# A minibinder against a Saccharibacillus transcriptional repressor

The target is a transcriptional repressor from Saccharibacillus, or possibly one domain of it.

Target sequence: MTTRVQHALEQLKINGVRITPQRHAILTYLMENMGHPTADEIYRALCPQFPSMSVATVYNNLKMLIEAGMIHELTYGDNSSRFDANVSEHYHIICETCGKIEDFHHPYLGEVERAAAKSTGFTVKGHRLEVYGVCEGCSEQ

The site includes a helical surface, where the target's V55, A56, Y59 and K63 lie alongside D40 and R44, and a loop carrying D78, N79, S80 and S81. The binder, a 94-residue minibinder, faces it with helix 3, helix 4 and the loop between them.

Starting binder: SPEVRRLRRRMRRVLRRMRGQPNPKIAAFARRQLRLLRRAERSPNPERILRRMFKQLERFLMDQASPDEEDENRLDNELFEGLFEVIEELRRQQ

Computed backbone of the complex, before any changes:
């Protein structure tokens, strides 16, 4: 994890991005916690360390990290945006019982996009996939 | 419910302040949200309208975020935080 964070910080510096303590902490939190937090969850997790940090500062740093390609914004059919530092090929599965989100790796499903283009004539720009089920912890109850 | 009425008053207060902003995009957005809020207040089933507002407010707040913290065209931090609090209250009531 430390190497991932150090690599990301180096890429930001190469792009001329100043590394503030808050920015460092937000990036570290996202890369070391494999969850998919909301902005509120990030803010509350870091607020004790940075008592004068505003929620606007959290959002501003999330925007910068998205624009730098270090994280993705996840907009599920639910209402809240979540943020993910895992930018490798993966998809998400959601437990319908407890809401747990886990990654699973699968090659990019380009055939779905090609089928959509053939069927509709659209210029297809991408897709999102949400898989739903019941996690092991909830199914053992 | 008392909680819903309190939320509506807070939403209206924040949106009215946004409507008074010199940035026309912020003011126009606030006017649209105030219209939706009035529709929700008259509706026997406001939940669909409030979910629509929640999604639009959350997207707008993210759009107002800027890597340049000195961007004078964005919401000031007080309005940003006020809007954030409204969004979180809407989430809890869904």
């Amino acid at each position: 994890m430390t190497t991932r964070v150090q690599h990301a910080l180096e890429q930001l510096k190469i792009n001329g991005v100043r590394i503030t303590p808050q920015r460092h902490a937000i990036l570290t939190y996202l890369m070391e916690n494999m969850g998919h937090p909301t902005a509120d969850e990030i803010y509350r997790a870091l607020c004790p360390q940075f008592p004068s940090m505003s929620v606007a500062t959290v959002y501003n740093n999330l925007k910068m990290l998205i624009e730098a390609g270090m994280i993705h914004e996840l907009t599920y059919g639910d209402n809240s945006s979540r943020f993910d530092a895992n930018v490798s090929e993966h998809y998400h599965i959601i437990c319908e019982t407890c809401g747990k989100i886990e990654d699973f790796h699968h090659p990019y499903l380009g055939e779905v996009e090609r089928a959509a283009a053939k069927s509709t004539g659209f210029t297809v720009k991408g897709h999102r996939l949400e898989v739903y089920g019941v996690c092991e912890g909830c199914s053992e109850q | 419910s008392p909680e819903v009425r309190r939320l509506r008053r807070r939403m209206r207060r924040v949106l009215r302040r946004m409507r008074g902003q010199p940035n026309p995009k912020i003011a126009a957005f606030a006017r649209r949200q105030l219209r939706l809020l009035r529709r929700a207040e008259r509706s026997p089933n406001p939940e669909r309208i409030l979910r629509r507002m929640f999604k639009q407010l959350e997207r707008f707040l993210m759009d107002q975020a800027s890597p340049d913290e000195e961007d004078e065209n964005r919401l000031d931090n007080e309005l940003f935080e006020g809007l954030f609090e409204v969004i979180e209250e809407l989430r809890r009531q869904q």

All structures and outcomes here are computed, and none is confirmed by experiment. Each candidate adds a substitution to the running best and is compared with it.

## Helix 4 opposite the target's D40

The first substitution is E88R, and the predicted outcome for binding is an improvement. The binder's E88, on helix 4, presses against the target's D40, putting two negative charges together. Arginine forms a salt bridge with D40 instead, and the binder's K55 gains another with the target's D78. Trading repulsion for attraction probably outweighs the cost of approaching the target's positive R44. E88R is carried forward.

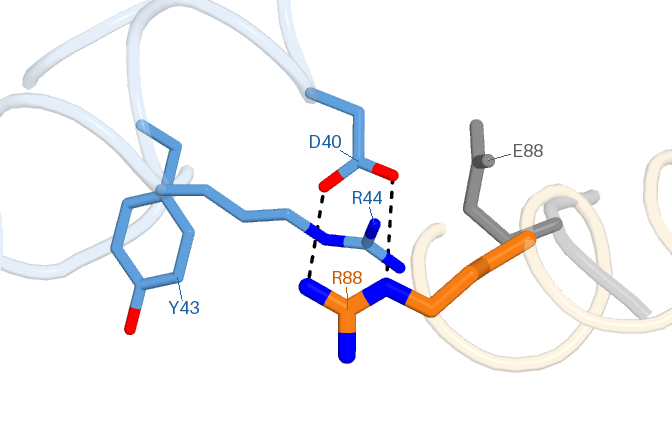
E88R with the target's D40, Y43 and R44, showing the old side chain in gray, the new one in orange and target residues in blue. The close-ups each come from a single predicted structure, whose polar contacts are dashed; the text goes by what most predictions agree on, which may be fewer bonds.

## Charged positions on the helices and loop

Compared with the running best, the binder carrying R51F shows about the same predicted affinity. On helix 3, R51 only grazes the target's D78, whereas phenylalanine rests against it. The binder's K55 exchanges its salt bridge to D78 for a hydrogen bond to the target's N79 backbone. These changes may offset one another, and R51 stays.

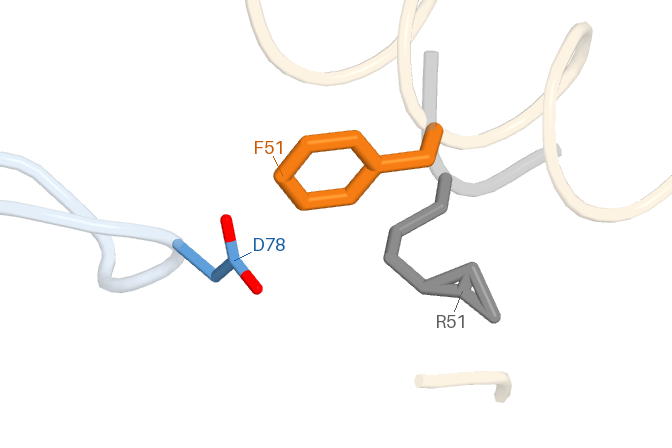
R51F beside the target's D78.

When E69H is applied, modelled contact with the target should persist essentially unchanged. From this position in the binder's loop, glutamate and histidine both just brush the target's N60, so there seems little to gain or lose. E69 is kept.

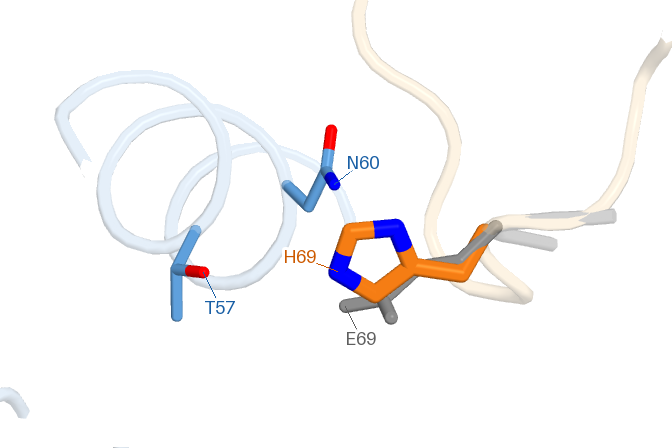
E69H with the target's T57 and N60.

What R91Y produces is largely unaltered predicted binding. On helix 4, R91 makes a salt bridge with the target's D40 and a hydrogen bond with its S80. Tyrosine keeps only a faint touch on S80, and the binder's K55 loses its salt bridge too. Such polar links may be worth little because water competes for the same groups. The substitution is set aside.

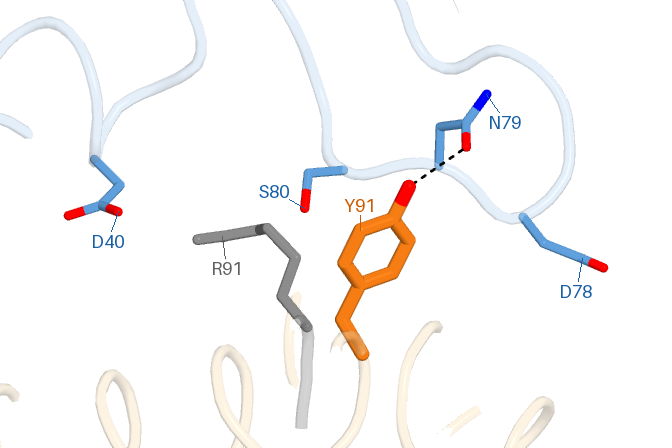
R91Y near the target's D40, D78, N79 and S80.

## The surface around the target's Y59

The next substitution is F84R, and the predicted outcome is a steep decline in binding. The binder's F84, on helix 4, lies against the target's D40, V55 and Y59. With arginine, the binder cannot be placed reliably, so there are no new contacts to read. A positive charge might look suited to D40, but it probably makes a poor replacement for a ring covering valine and tyrosine. F84 stays.

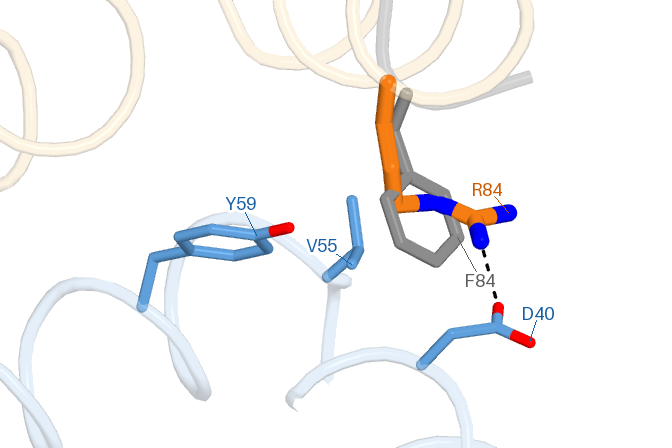
F84R with the target's D40, V55 and Y59.

Relative to the running best, the binder carrying M62E shows a large loss of predicted affinity. From helix 3, M62 nestles among the target's Y59, L62, K63 and F83, and its backbone hydrogen-bonds to K63. The glutamate candidate yields no trustworthy arrangement of the complex. The likely reason is that this mostly nonpolar pocket suits flexible methionine, while a carboxylate pays heavily to shed its water. M62 is retained.

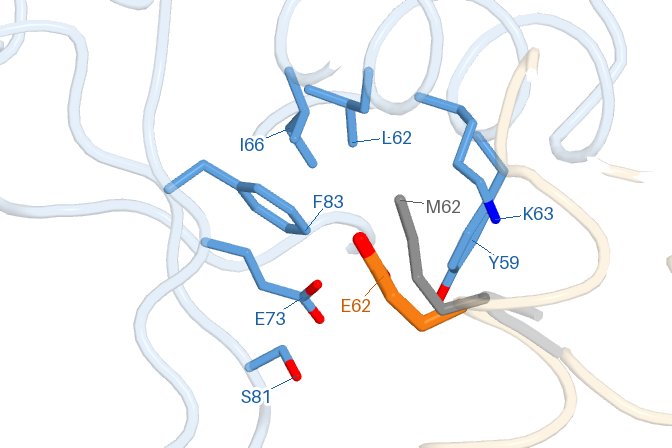
M62E laid onto the earlier design's pose, with the target's Y59, L62, K63, I66, E73, S81 and F83.

When F84I is applied, binding is expected to weaken sharply. Isoleucine still meets the target's V55 and Y59 but no longer reaches D40. The binder's F80 and E81 both come away from V55, although E81 gains a hydrogen bond to the target's A56 backbone. Being hydrophobic is apparently insufficient here, and the ring's size and flat shape probably matter too. The candidate is dropped.

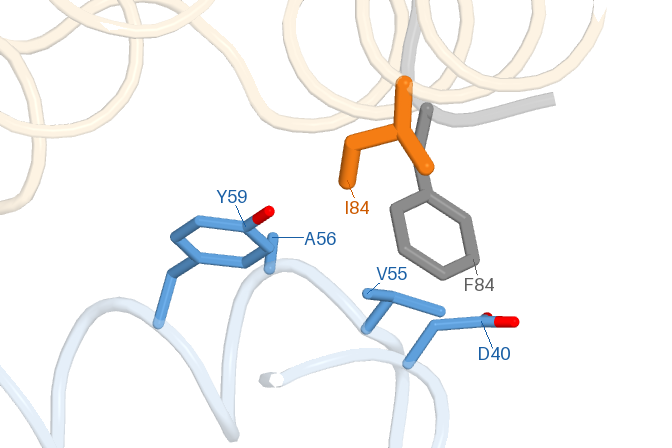
F84I with the target's D40, V55, A56 and Y59.

## The connecting loop and helix 3

E69R produces much the same predicted binding. Arginine, like glutamate, merely skims the target's N60. Elsewhere, the binder's R51 takes over from K55 in pairing with the target's D78, and K55 bonds to the target's N79 backbone. The target's K63 loses its hydrogen bond to the binder's M62 and gains a like-charged neighbour in the binder's R74. The reshuffling brings no net benefit, and E69 remains.

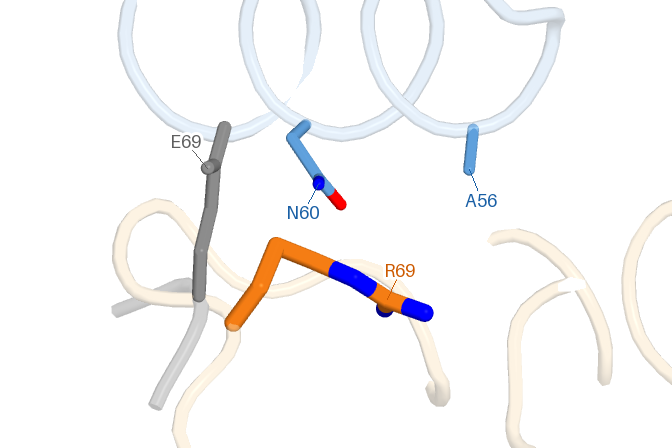
E69R with the target's A56 and N60.

Helix 3 next receives F54W, and the computed outcome for binding is no real change. The binder's F54 leans on the target's S80, while the larger tryptophan leans on D78 in the same loop. One contact seems to stand in for the other, and F54 is kept.

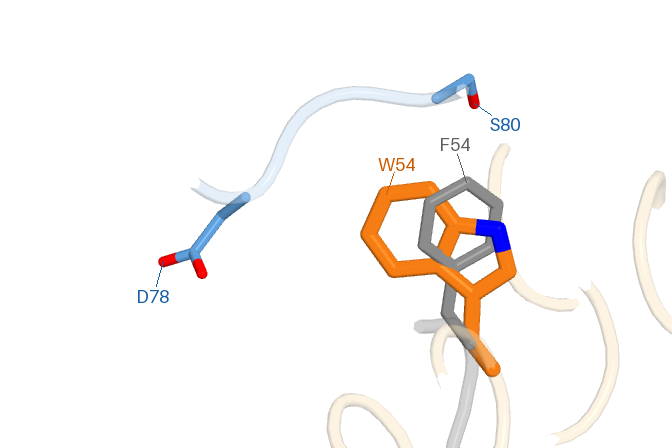
F54W beside the target's D78 and S80.

Against the running best, the binder carrying F54L shows similar predicted affinity. Leucine hardly reaches the target's S80, where the ring sits snugly, and the binder's K55 loses its salt bridge to the target's D78. With both larger and smaller side chains tolerated, this packing probably contributes little. The running best stands.

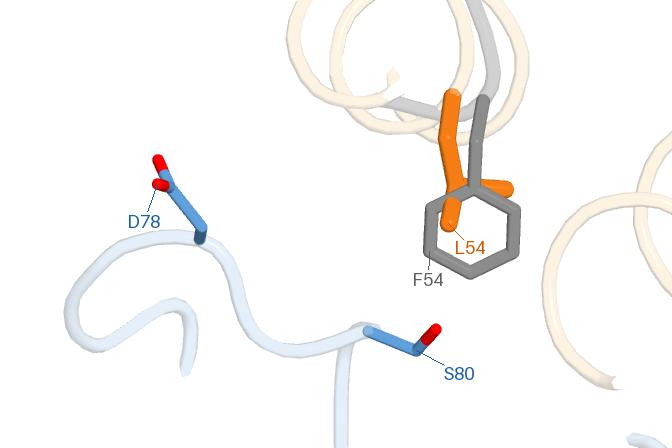
F54L beside the target's D78 and S80.

With S66A applied, predicted binding holds steady. This residue in the binder's loop hydrogen-bonds to the target's N60 through its backbone. Alanine keeps that bond, which plausibly explains why the serine hydroxyl is dispensable. The substitution is not adopted.

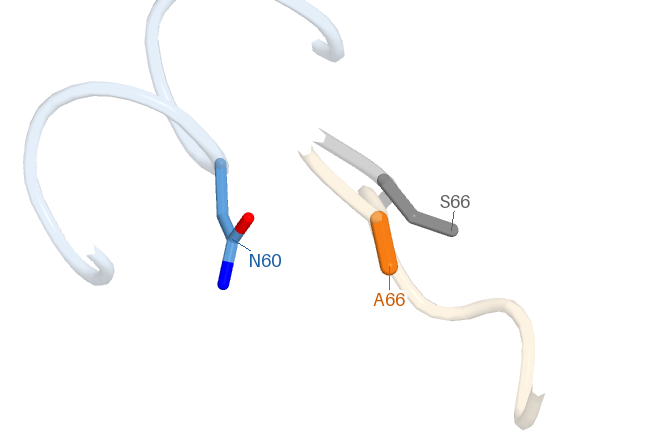
S66A with the target's N60.

## Along helix 4

What F80I produces is weaker predicted binding. The binder's F80 spans the target's V55, A56 and Y59, but isoleucine holds only A56. The binder's N77 also settles against A56, while its M62 loses packing with the target's L62 and K63. A shorter, branched side chain seems to cover less of the patch and to loosen the seating of helix 3 as well. F80 stays.

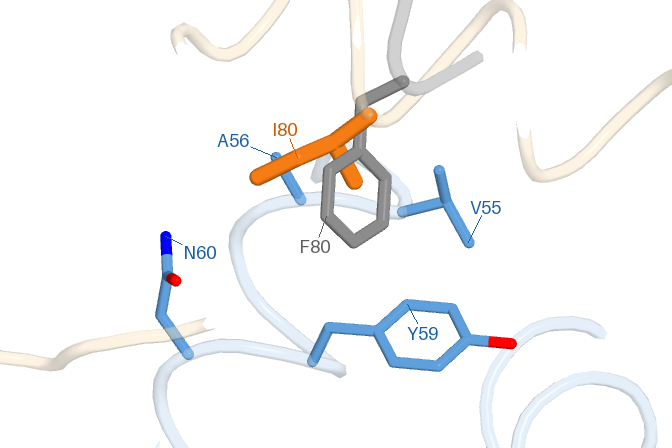
F80I with the target's V55, A56, Y59 and N60.

The binder then receives R91H, and the predicted outcome is no appreciable change in binding. Histidine gives up arginine's salt bridge to the target's D40 and hydrogen bond to its S80, leaving a glancing contact with S80. As with tyrosine, the result suggests that those bonds add little. R91 is left in place.

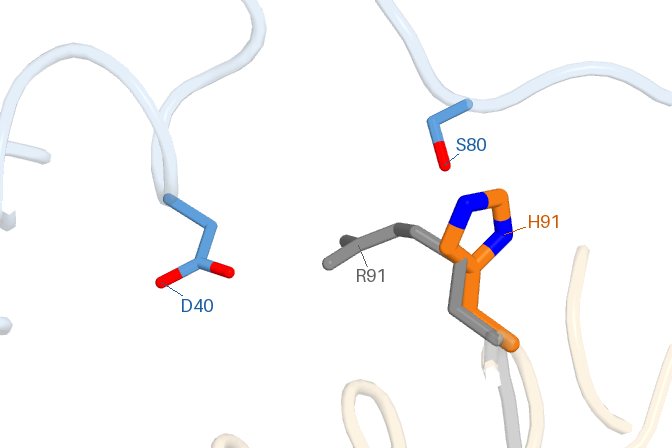
R91H with the target's D40 and S80.

In comparison to the running best, the binder carrying F84E shows a severe loss of computed affinity. Glutamate still lies against the target's V55 and Y59, but replaces the ring's packing on D40 with a meeting of like charges. The binder's F80 slips off V55, and its K55 loses the salt bridge to the target's D78. Repulsion may contribute, but since positive, nonpolar and negative replacements all fare badly, the missing ring is the likelier common cause. F84 is kept.

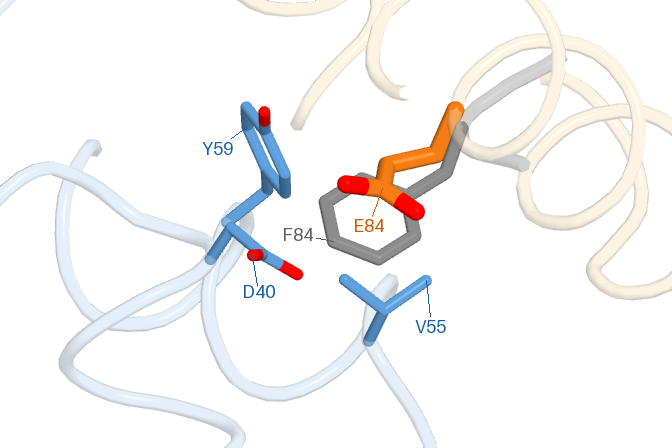
F84E with the target's D40, V55 and Y59.

When D76L is applied, binding is predicted to strengthen greatly. Neither aspartate nor leucine at this helix 4 position makes a lasting contact with the target, yet the binder shifts its pose. Its K55 gains a hydrogen bond to the target's S81, and its E58 now packs against and hydrogen-bonds to the target's Y59. In exchange, the binder's K55, M62 and A65 lose contacts with the target's D78, L62 and Y59, respectively.

The contacts do not explain how leucine causes this. It favors helices more than aspartate does, so it may steady helix 4 or alter the binder's internal packing. D76L joins E88R in the running best.

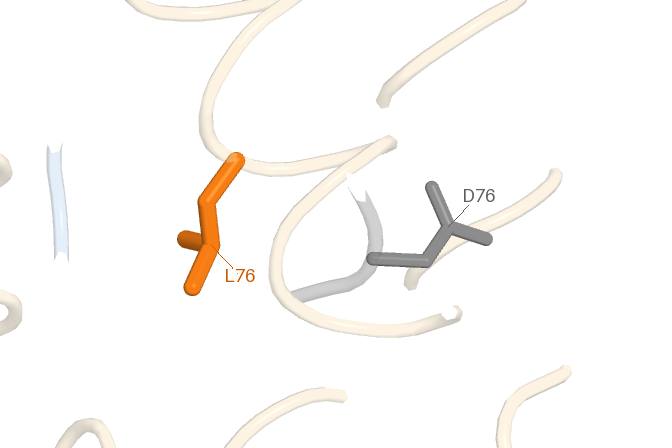
D76L, with the old binder laid onto the new pose and no target residue near enough to draw.

## Charged side chains of helix 3

D63Y produces essentially unaltered predicted binding. The binder's D63 makes marginal contact with the target's K63, and tyrosine packs against that lysine more fully. The extra packing may only compensate for removing a negative charge near a positive one. D63 stays.

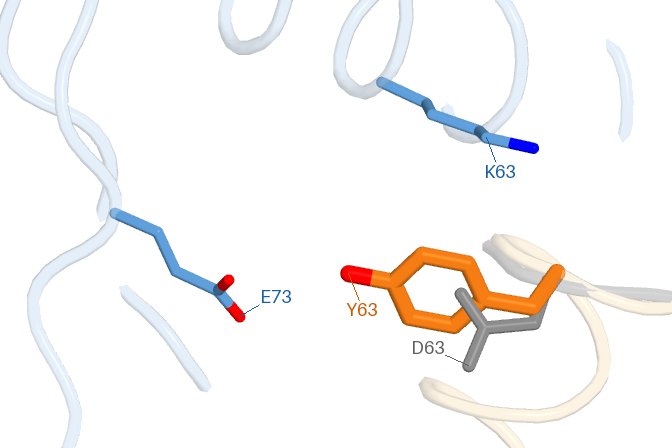
D63Y with the target's K63 and E73.

The next candidate carries R52K, and the modelled outcome for binding is little or no change. Arginine and lysine both sit at the fringe of the target's D78, so the substitution preserves the charge and the slight contact. R52 is retained.

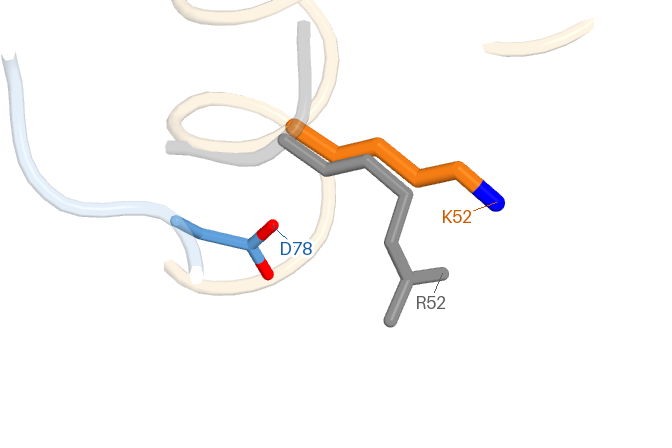
R52K beside the target's D78.

Compared with the running best, the binder carrying R51S shows no clear change in predicted affinity. R51 lightly touches the target's D78 and N79, and serine only D78. Together with R51F, this suggests that the position asks little of its side chain. The running best is unchanged.

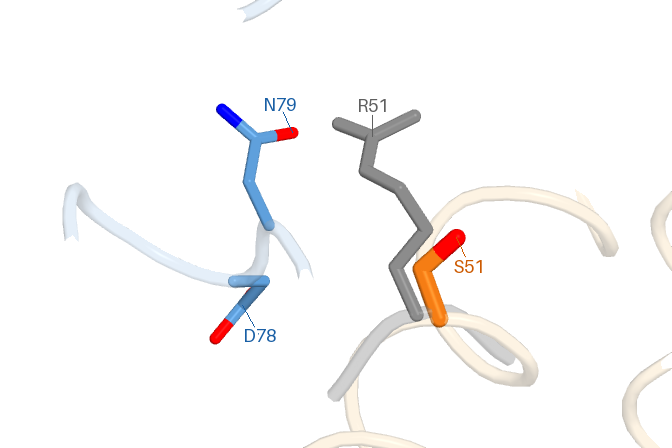
R51S with the target's D78 and N79.

## Helix 4 opposite the target's V55

When F80V is applied, binding is expected to weaken greatly. In the shifted pose, the binder's F80 covers the target's D40, V55 and Y59, whereas valine reaches only V55. The binder's L61 also leaves V55, its N77 loses a hydrogen bond to the target's Y43, and its E58 approaches the target's like-charged E73. As with isoleucine, a small branched side chain seems unable to fill the ring's space. F80 is kept.

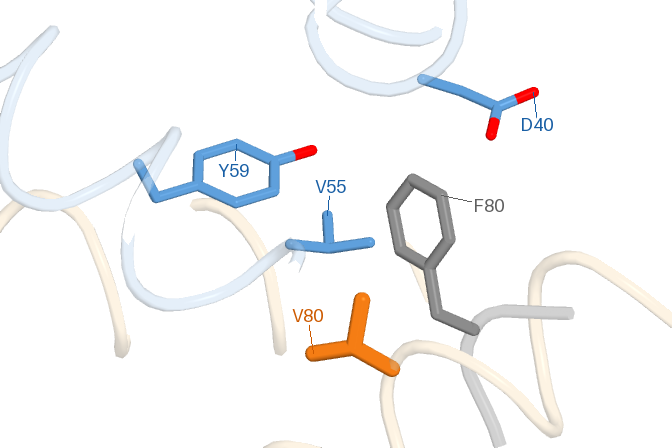
F80V with the target's D40, V55 and Y59.

## The interface as a whole

The overall best design is D76L/E88R, which has a confidently modelled interface and far better predicted binding than the start.

Final binder: SPEVRRLRRRMRRVLRRMRGQPNPKIAAFARRQLRLLRRAERSPNPERILRRMFKQLERFLMDQASPDEEDENRLLNELFEGLFEVIRELRRQQ

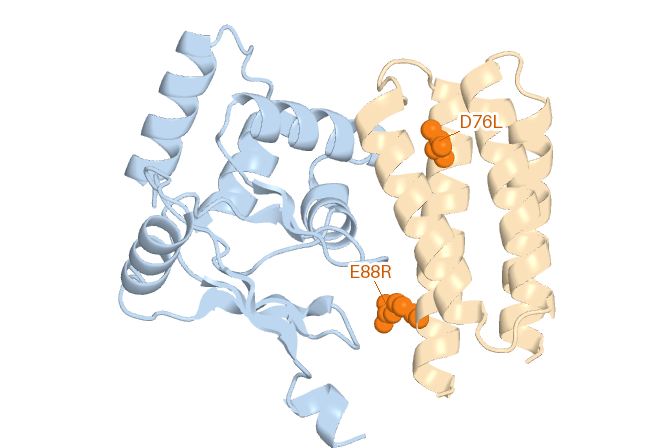
The final complex, with the target in pale blue, the binder in pale orange and the side chains that differ from the start as orange spheres.

The predictions favor a binder anchored by large nonpolar side chains. In the final pose, its F80 covers the target's D40, V55 and Y59, its F84 rests on the target's D40 and R44, and its M62 fits among the target's Y59, K63 and F83. Polar links surround these anchors, joining the binder's K55, E58, R59, N77 and E81 to the target's S81, Y59, E73, Y43 and R44, respectively, though no candidate tests them directly.

The predictions also favor leucine at binder position 76, apparently through an indirect effect, and arginine over glutamate at 88. R88 is not among the final contacts, so removing the acid may matter more than forming a salt bridge. Binder positions 51, 52, 54, 63, 66, 69 and 91 tolerate the substitutions tried without benefiting from them.

For predicted binding, keep phenylalanine at binder positions 80 and 84 and methionine at 62. Avoid smaller branched residues in place of either ring, a charge at 84, and an acid at 62 or 88.